# Substitutions in a nanobody designed against non-histone chromosomal protein 6

Target, non-histone chromosomal protein 6: MPKQASARKTKPRVERRKKDPNAPKRGLSAYMFFANDNREKVREENPGITFGQVGKMLGEKWKALSDSERRPYEEKAAADKKRYEDEKASYQAAGDDEEESS

Starting nanobody (the binder), numbered sequentially along the chain: QWQLVESGGGLVQAGGSLRLSCTASGFTISNLWMGWYRQTAGNEREWVAFIYDDGITSYADSVKGRFTISRDNAKNTVYLQMNSLKPEDTAVYYCAALDISPPDAELYWGQGTPVTVSS

Structure prediction before any mutation:
Amino acid sequence: MPKQASARKTKPRVERRKKDPNAPKRGLSAYMFFANDNREKVREENPGITFGQVGKMLGEKWKALSDSERRPYEEKAAADKKRYEDEKASYQAAGDDEEESS
Amino acid sequence: QWQLVESGGGLVQAGGSLRLSCTASGFTISNLWMGWYRQTAGNEREWVAFIYDDGITSYADSVKGRFTISRDNAKNTVYLQMNSLKPEDTAVYYCAALDISPPDAELYWGQGTPVTVSS
């Protein structure tokens, strides 16, 4: 069962980010690549599954992966991190906008 | 502080339409999966619709063809357009945000907006 309705007791883990449409998008984690690849399979295999249950099942499936099964996603994440670094360098050179970060 | 705030609920005649809105404050929805649930007294919350971070949508069979979920990330808002409403659609409607970042998915709820569909 997902958490009950609550009145702002827990902050979502996703932090607030500056929204410049031209700013490069941060790279996805290996887990996020896995989740995107597998969310439809989870729904197809479990007709009627709830929104929260999809997330829970994806987390459980990720934890159960072997190192070899996880590696393709780690490779995607590394490539996407390189893509982000390259775009960030070009963005800063062209626009010279400072990235908002801590 | 953060919150999800639903609005747009109310009383409507069967066959009518309502548009629910859910605006997030204190965090951005652009990387989150967003959804709508509904709940009647004495029952578990029932999933209605969700929309992935990339805009792909899915619907419960009971609302397919009548309800449309959409997102406007620039306004940090998710919508549920409800058409051809039936008395069976009467419920409290909750906006939900799903953060699927490791280690475990976290599901976050708004306070709910009541919808009553009269015959």

The structures and binding outcomes described here were all predicted by computation, and none was measured.

## The three CDR loops

Mutant W33E/S101H replaced the binder's Trp33 in CDR1 with glutamate and its Ser101 in CDR3 with histidine. The starting design had no reliable placement on the target, so neither old residue had assignable contacts. Predicted affinity was lower than at the start. The mutant could not be placed reliably either, which left the decline unexplained, and the starting design remained the running best.

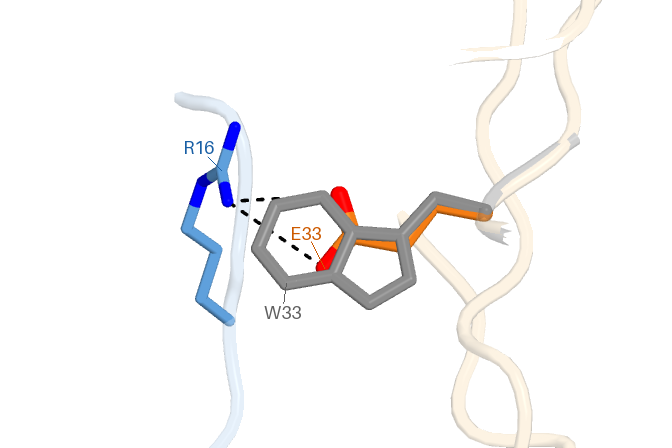
W33E is shown with target Arg16, the old binder laid onto the new pose, with the old side chain gray, the new one orange and the target residue blue. In every panel, a dashed line is a polar contact in that particular model; the text goes by what most predictions agree on, which may be fewer bonds.

Mutant I56S/E106D made the binder's Ile56 in CDR2 small and polar, and shortened its acidic Glu106 in CDR3. Neither had known partners. Predicted affinity was essentially unchanged. The binding mode stayed uncertain, and the substitutions were not kept.

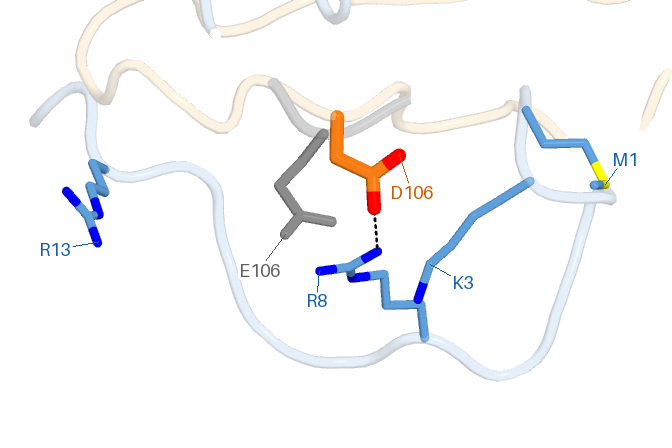
E106D is shown with target Met1, Lys3, Arg8 and Arg13.

Mutant L32F/D53N gave the binder an aromatic ring in place of CDR1 Leu32 and a neutral amide in place of CDR2 Asp53, again at positions without defined contacts. It was expected to be a stronger binder and became the running best. The nanobody now took up a defined position, in which its Asn53 grazed target Met32, Asn36 and Arg39 and its Phe32 made no consistent contact. Such sparse contacts suggested an indirect effect, perhaps on loop shape, that could not be assigned to either substitution alone.

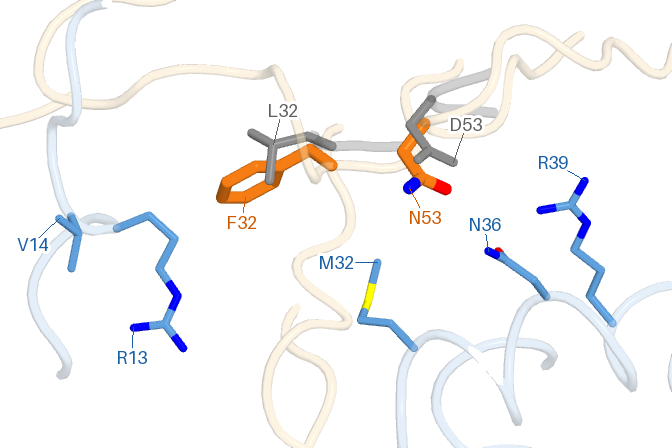
L32F/D53N is shown with target Arg13, Val14, Met32, Asn36 and Arg39.

## The loops facing the target's helices

Mutant D99Y/I100W put two large aromatic residues into CDR3. Binder Asp99 had lacked a regular partner, whereas Ile100 had rested against target Tyr31 and Met32. Predicted affinity was much lower than for the running best, and the pair was dropped. No reliable complex was obtained. Tryptophan may have been too bulky for the space isoleucine filled, or the loop may have needed Asp99 to hold its shape.

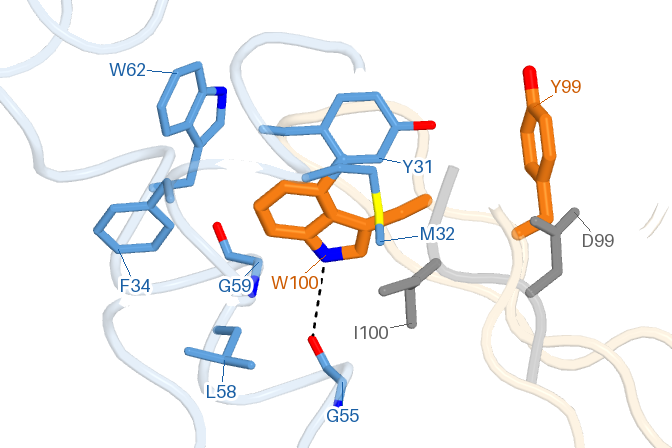
D99Y/I100W is shown with target residues including Tyr31, Met32, Phe34 and Trp62.

In mutant G26E/L98K, charged residues replaced the binder's Gly26 in CDR1, which had made no persistent contact, and Leu98 in CDR3, which had lain against target Phe51. This mutant was expected to be a much weaker binder and was discarded. Its position on the target became uncertain. Burying lysine's charge at a hydrophobic contact was a plausible cause, although losing a flexible glycine could also have mattered.

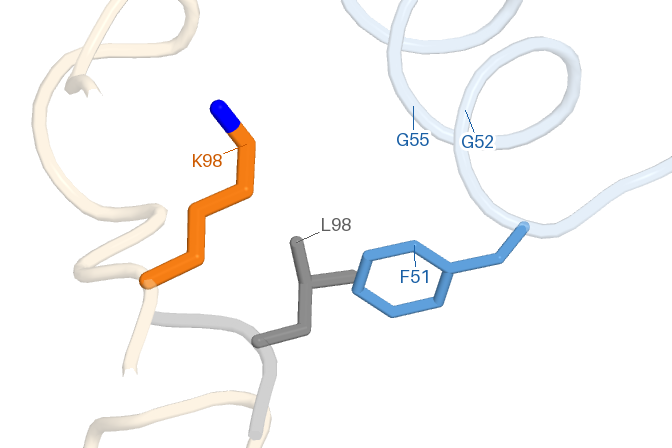
L98K is shown with target Phe51, Gly52 and Gly55.

Mutant W33I changed only the binder's Trp33, whose indole ring had covered target Arg39, Phe51, Val54 and Leu58. Predicted affinity was far lower, so tryptophan stayed. The mutant had no well-defined binding mode. Since isoleucine is also hydrophobic, the site probably needed the broad, flat ring, which can span an arginine side chain and several nonpolar neighbours at once.

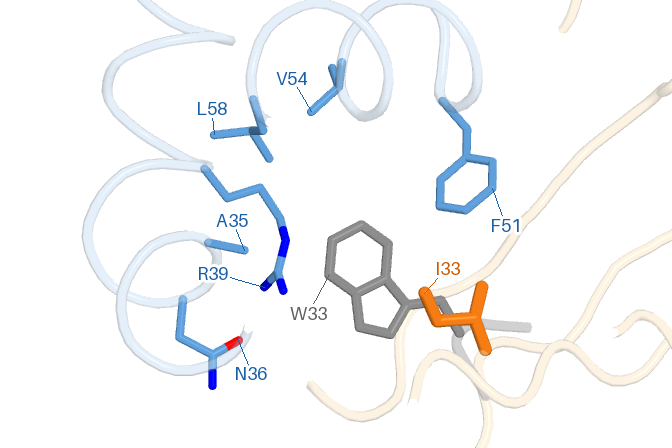
W33I is shown with target residues including Arg39, Phe51, Val54 and Leu58.

Mutant Y52N/D104Y removed a tyrosine from CDR2 and added one to CDR3. Binder Tyr52 had leaned on target Arg39, while binder Asp104 had only brushed target Lys63. A much weaker binder was predicted, and neither substitution was retained. New contacts could not be assigned. Aromatic rings pair well with arginine's flat guanidinium group, so losing Tyr52 was a likely contributor, though it was not tested alone.

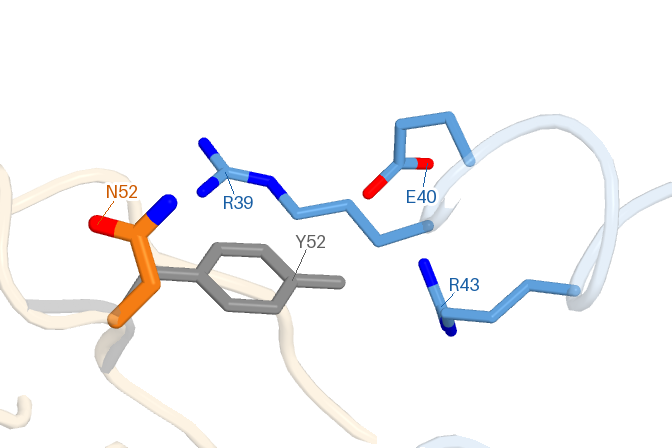
Y52N, laid onto the earlier design's pose, is shown with target Arg39, Glu40 and Arg43.

Mutant N31R/S101T altered two binder residues at the rim of the interface: Asn31 in CDR1 had just reached target Met32, and Ser101 in CDR3 had just reached target Tyr31. Predicted affinity was higher, and both substitutions entered the running best. The new residues kept the same faint contacts, but the nanobody shifted and its Leu98 gained a contact with target Gly52. The benefit may have come from this reseating, with the share of each substitution unknown.

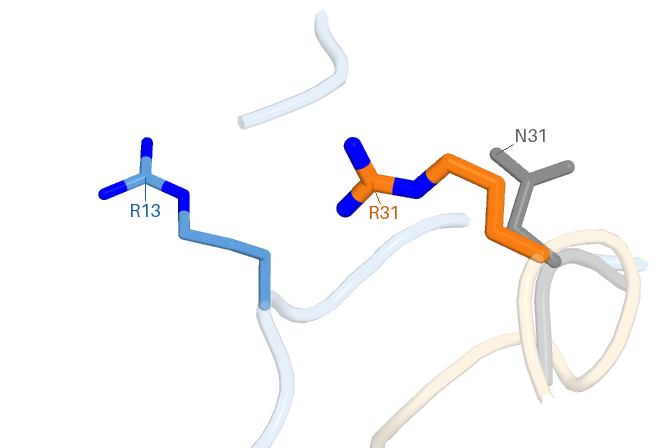
N31R is shown with target Arg13.

Mutant D54W/Y108M replaced the binder's Asp54 in CDR2, which had formed a salt bridge with target Arg39, and its Tyr108 in CDR3, which had no stable partner. Predicted affinity was much lower, and the running best stood. The mutant could not be positioned with confidence. Exchanging a charge pair for a bulky neutral ring offered the simplest explanation, although an effect of Y108M was not excluded.

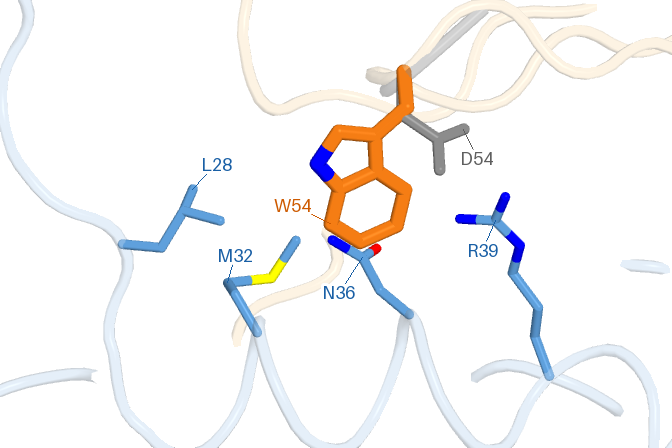
D54W, laid onto the earlier design's pose, is shown with target Leu28, Met32, Asn36 and Arg39.

## CDR2 and its neighbouring loops

Mutant S58L placed leucine at the binder's Ser58 in CDR2, which had hydrogen-bonded to target Arg43. It was expected to be a much stronger binder and became the running best. The leucine lay against both Arg43 and Phe51 of the target, while the nanobody moved and its Trp33 lost contact with that phenylalanine. Nonpolar packing against the ring and the long arginine side chain apparently outweighed both this loss and that of the hydrogen bond.

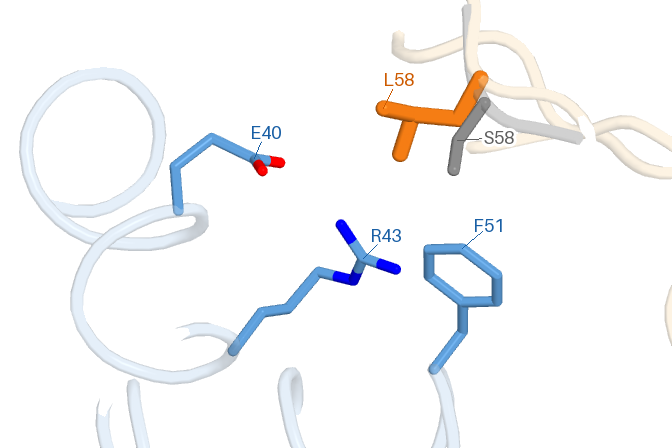
S58L is shown with target Glu40, Arg43 and Phe51.

Mutant Y52T/I100F changed CDR2 and CDR3 together. Binder Tyr52 had contacted target Arg39 and Phe51 and hydrogen-bonded to Glu40. Binder Ile100 had sat against target Tyr31, Met32 and Gly55, with a backbone hydrogen bond to that tyrosine. Predicted affinity was far lower, and the pair was rejected. No dependable placement emerged. Threonine was probably too short to replace tyrosine, and phenylalanine, like tryptophan earlier, may have crowded position 100.

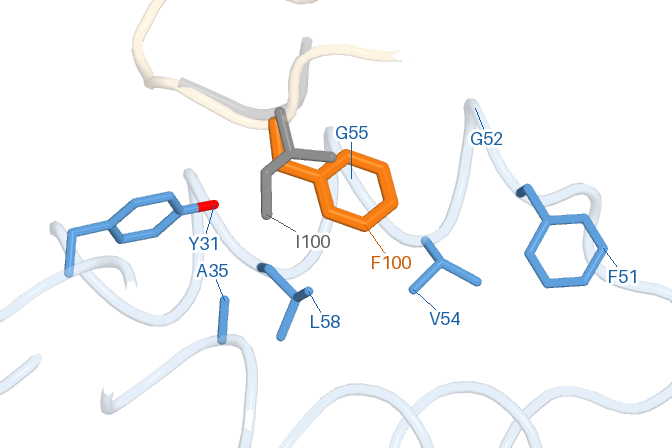
I100F, laid onto the earlier design's pose, is shown with target residues including Tyr31, Ala35, Gly55 and Leu58.

Mutant Y52L/D54G replaced two CDR2 partners of target Arg39: Tyr52, which had also engaged target Glu40 and Phe51, and the salt-bridging Asp54. This design was expected to bind much more weakly and was set aside. Its interface could not be defined. Leucine offered neither ring nor hydroxyl and glycine no charge, so the hold on the arginine was presumably lost, though the two effects could not be separated.

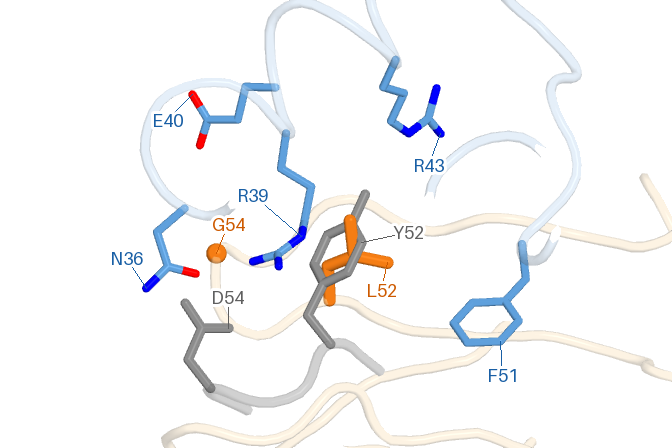
Y52L/D54G is shown with target Asn36, Arg39, Glu40, Arg43 and Phe51.

Mutant F50K put lysine in place of the binder's Phe50 in CDR2, which had pressed against target Phe51. Predicted affinity was much lower, and phenylalanine was kept. The nanobody no longer had a reliable orientation. This single substitution suggested that the surroundings of target Phe51 favored a hydrophobic partner over a charged one, in line with the earlier mutant containing L98K.

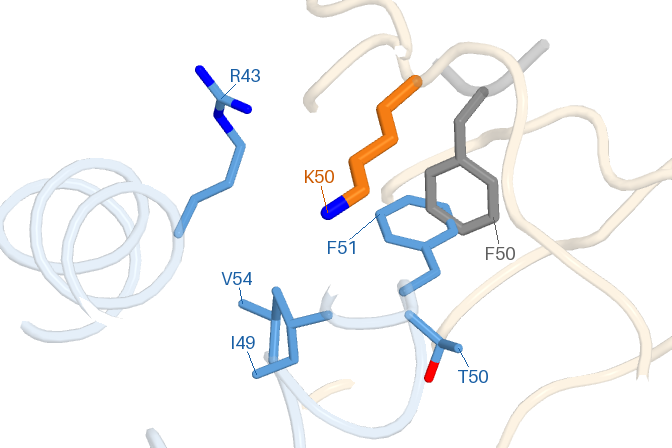
F50K is shown with target Arg43, Ile49, Thr50, Phe51 and Val54.

Mutant R31N/L58D restored asparagine at the binder's Arg31 in CDR1, which had skimmed target Met32, and put an acid at its Leu58, which had contacted target Arg43 and Phe51. A much weaker binder was predicted, leaving the running best unchanged. In the shifted complex, binder Asn31 lightly touched target Leu28 and Met32, and binder Asp58 formed a salt bridge with target Arg43 but no longer met Phe51. As with serine, a polar bond seemed a poor substitute for leucine's packing, although the reversion may have added to the loss.

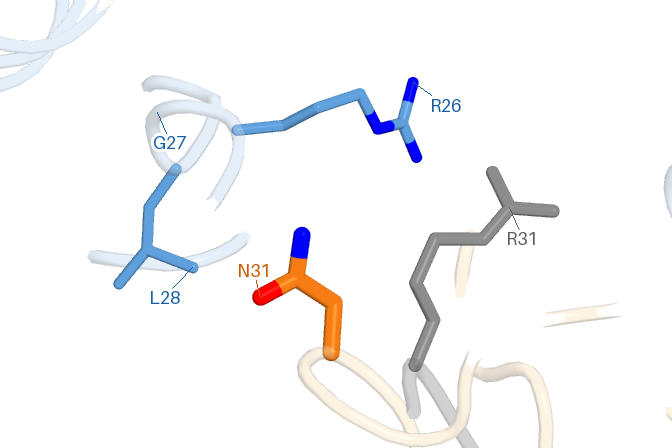
R31N is shown with target Arg26, Gly27 and Leu28.

## CDR3 along the Phe51 helix of the target

Mutant L98I/Y108R exchanged the binder's Leu98, which had touched target Phe51 and Gly52, for its isomer, and put arginine at its unengaged Tyr108. Predicted affinity was about the same, and the substitutions were not carried forward. Binder Ile98 kept only the contact with target Phe51, binder Trp33 gained one with target Gly55, and the new arginine found no lasting partner. Position 98 thus appeared to accept another aliphatic residue, and position 108 seemed to matter little.

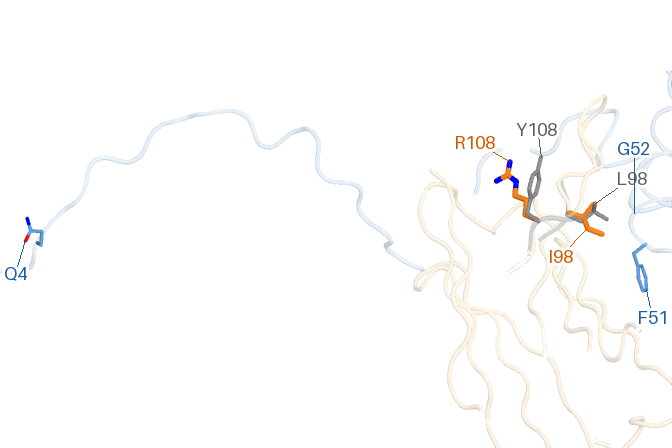
L98I/Y108R is shown with target Gln4, Phe51 and Gly52.

Mutant A105E introduced a longer, acidic side chain at the binder's Ala105, which had nestled against target Gly55 and Lys56. Predicted affinity was lower, and alanine was retained. The nanobody shifted, and glutamate touched the same two residues without forming a salt bridge to the lysine. Its size and uncompensated charge probably suited this close approach to the helix less well than a methyl group.

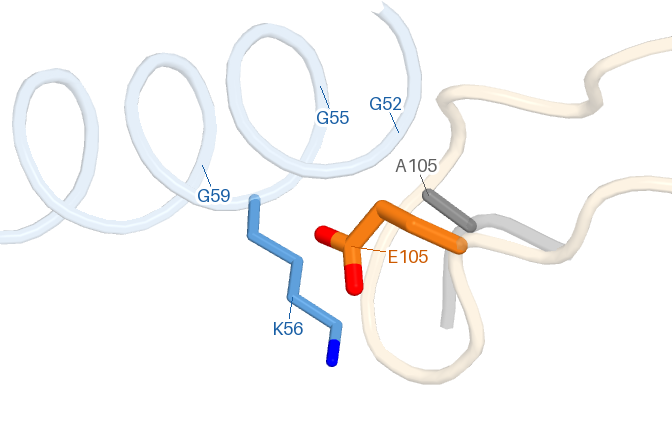
A105E is shown with target Gly52, Gly55, Lys56 and Gly59.

## The whole interface

The best design overall carried N31R/L32F/D53N/S58L/S101T. Its predicted affinity was much higher than that of the starting nanobody, and its interface was modelled with confidence.

Final sequence: QWQLVESGGGLVQAGGSLRLSCTASGFTISRFWMGWYRQTAGNEREWVAFIYNDGITLYADSVKGRFTISRDNAKNTVYLQMNSLKPEDTAVYYCAALDITPPDAELYWGQGTPVTVSS

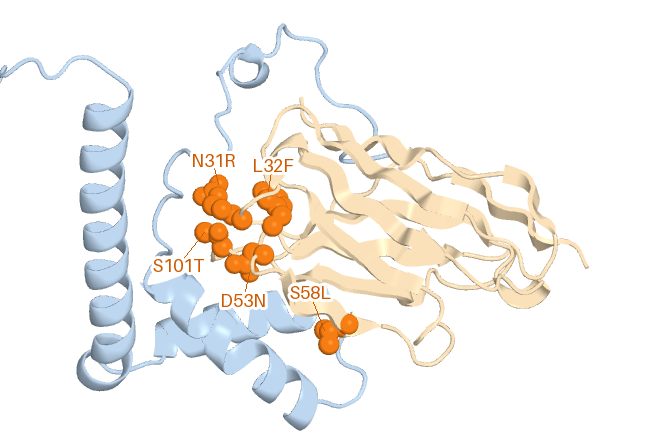
The final complex is shown with the target pale blue, the binder pale orange and the side chains that differ from the start as orange spheres.

The predictions favored a binder that surrounded target Phe51 with aromatic and aliphatic side chains, here framework Trp47 together with Phe50, Tyr52, Leu58 and Leu98. At target Arg39 they favored the rings of binder Trp33 and Tyr52 and the negative charge of Asp54, with the tyrosine also hydrogen-bonding to target Glu40. In CDR3, compact nonpolar residues fitted best: Ile100 and the unvaried Pro102 against target Tyr31, and Ala105 against target Gly55 and Lys56.

The clearest changes to avoid in the binder were loss of the ring at position 33 and a charged residue at position 50 or 105. Position 58 did better with leucine than with a polar partner for target Arg43. Paired substitutions argued, less directly, against a charge at position 98, an aromatic residue at position 100, and removal of Tyr52 or Asp54.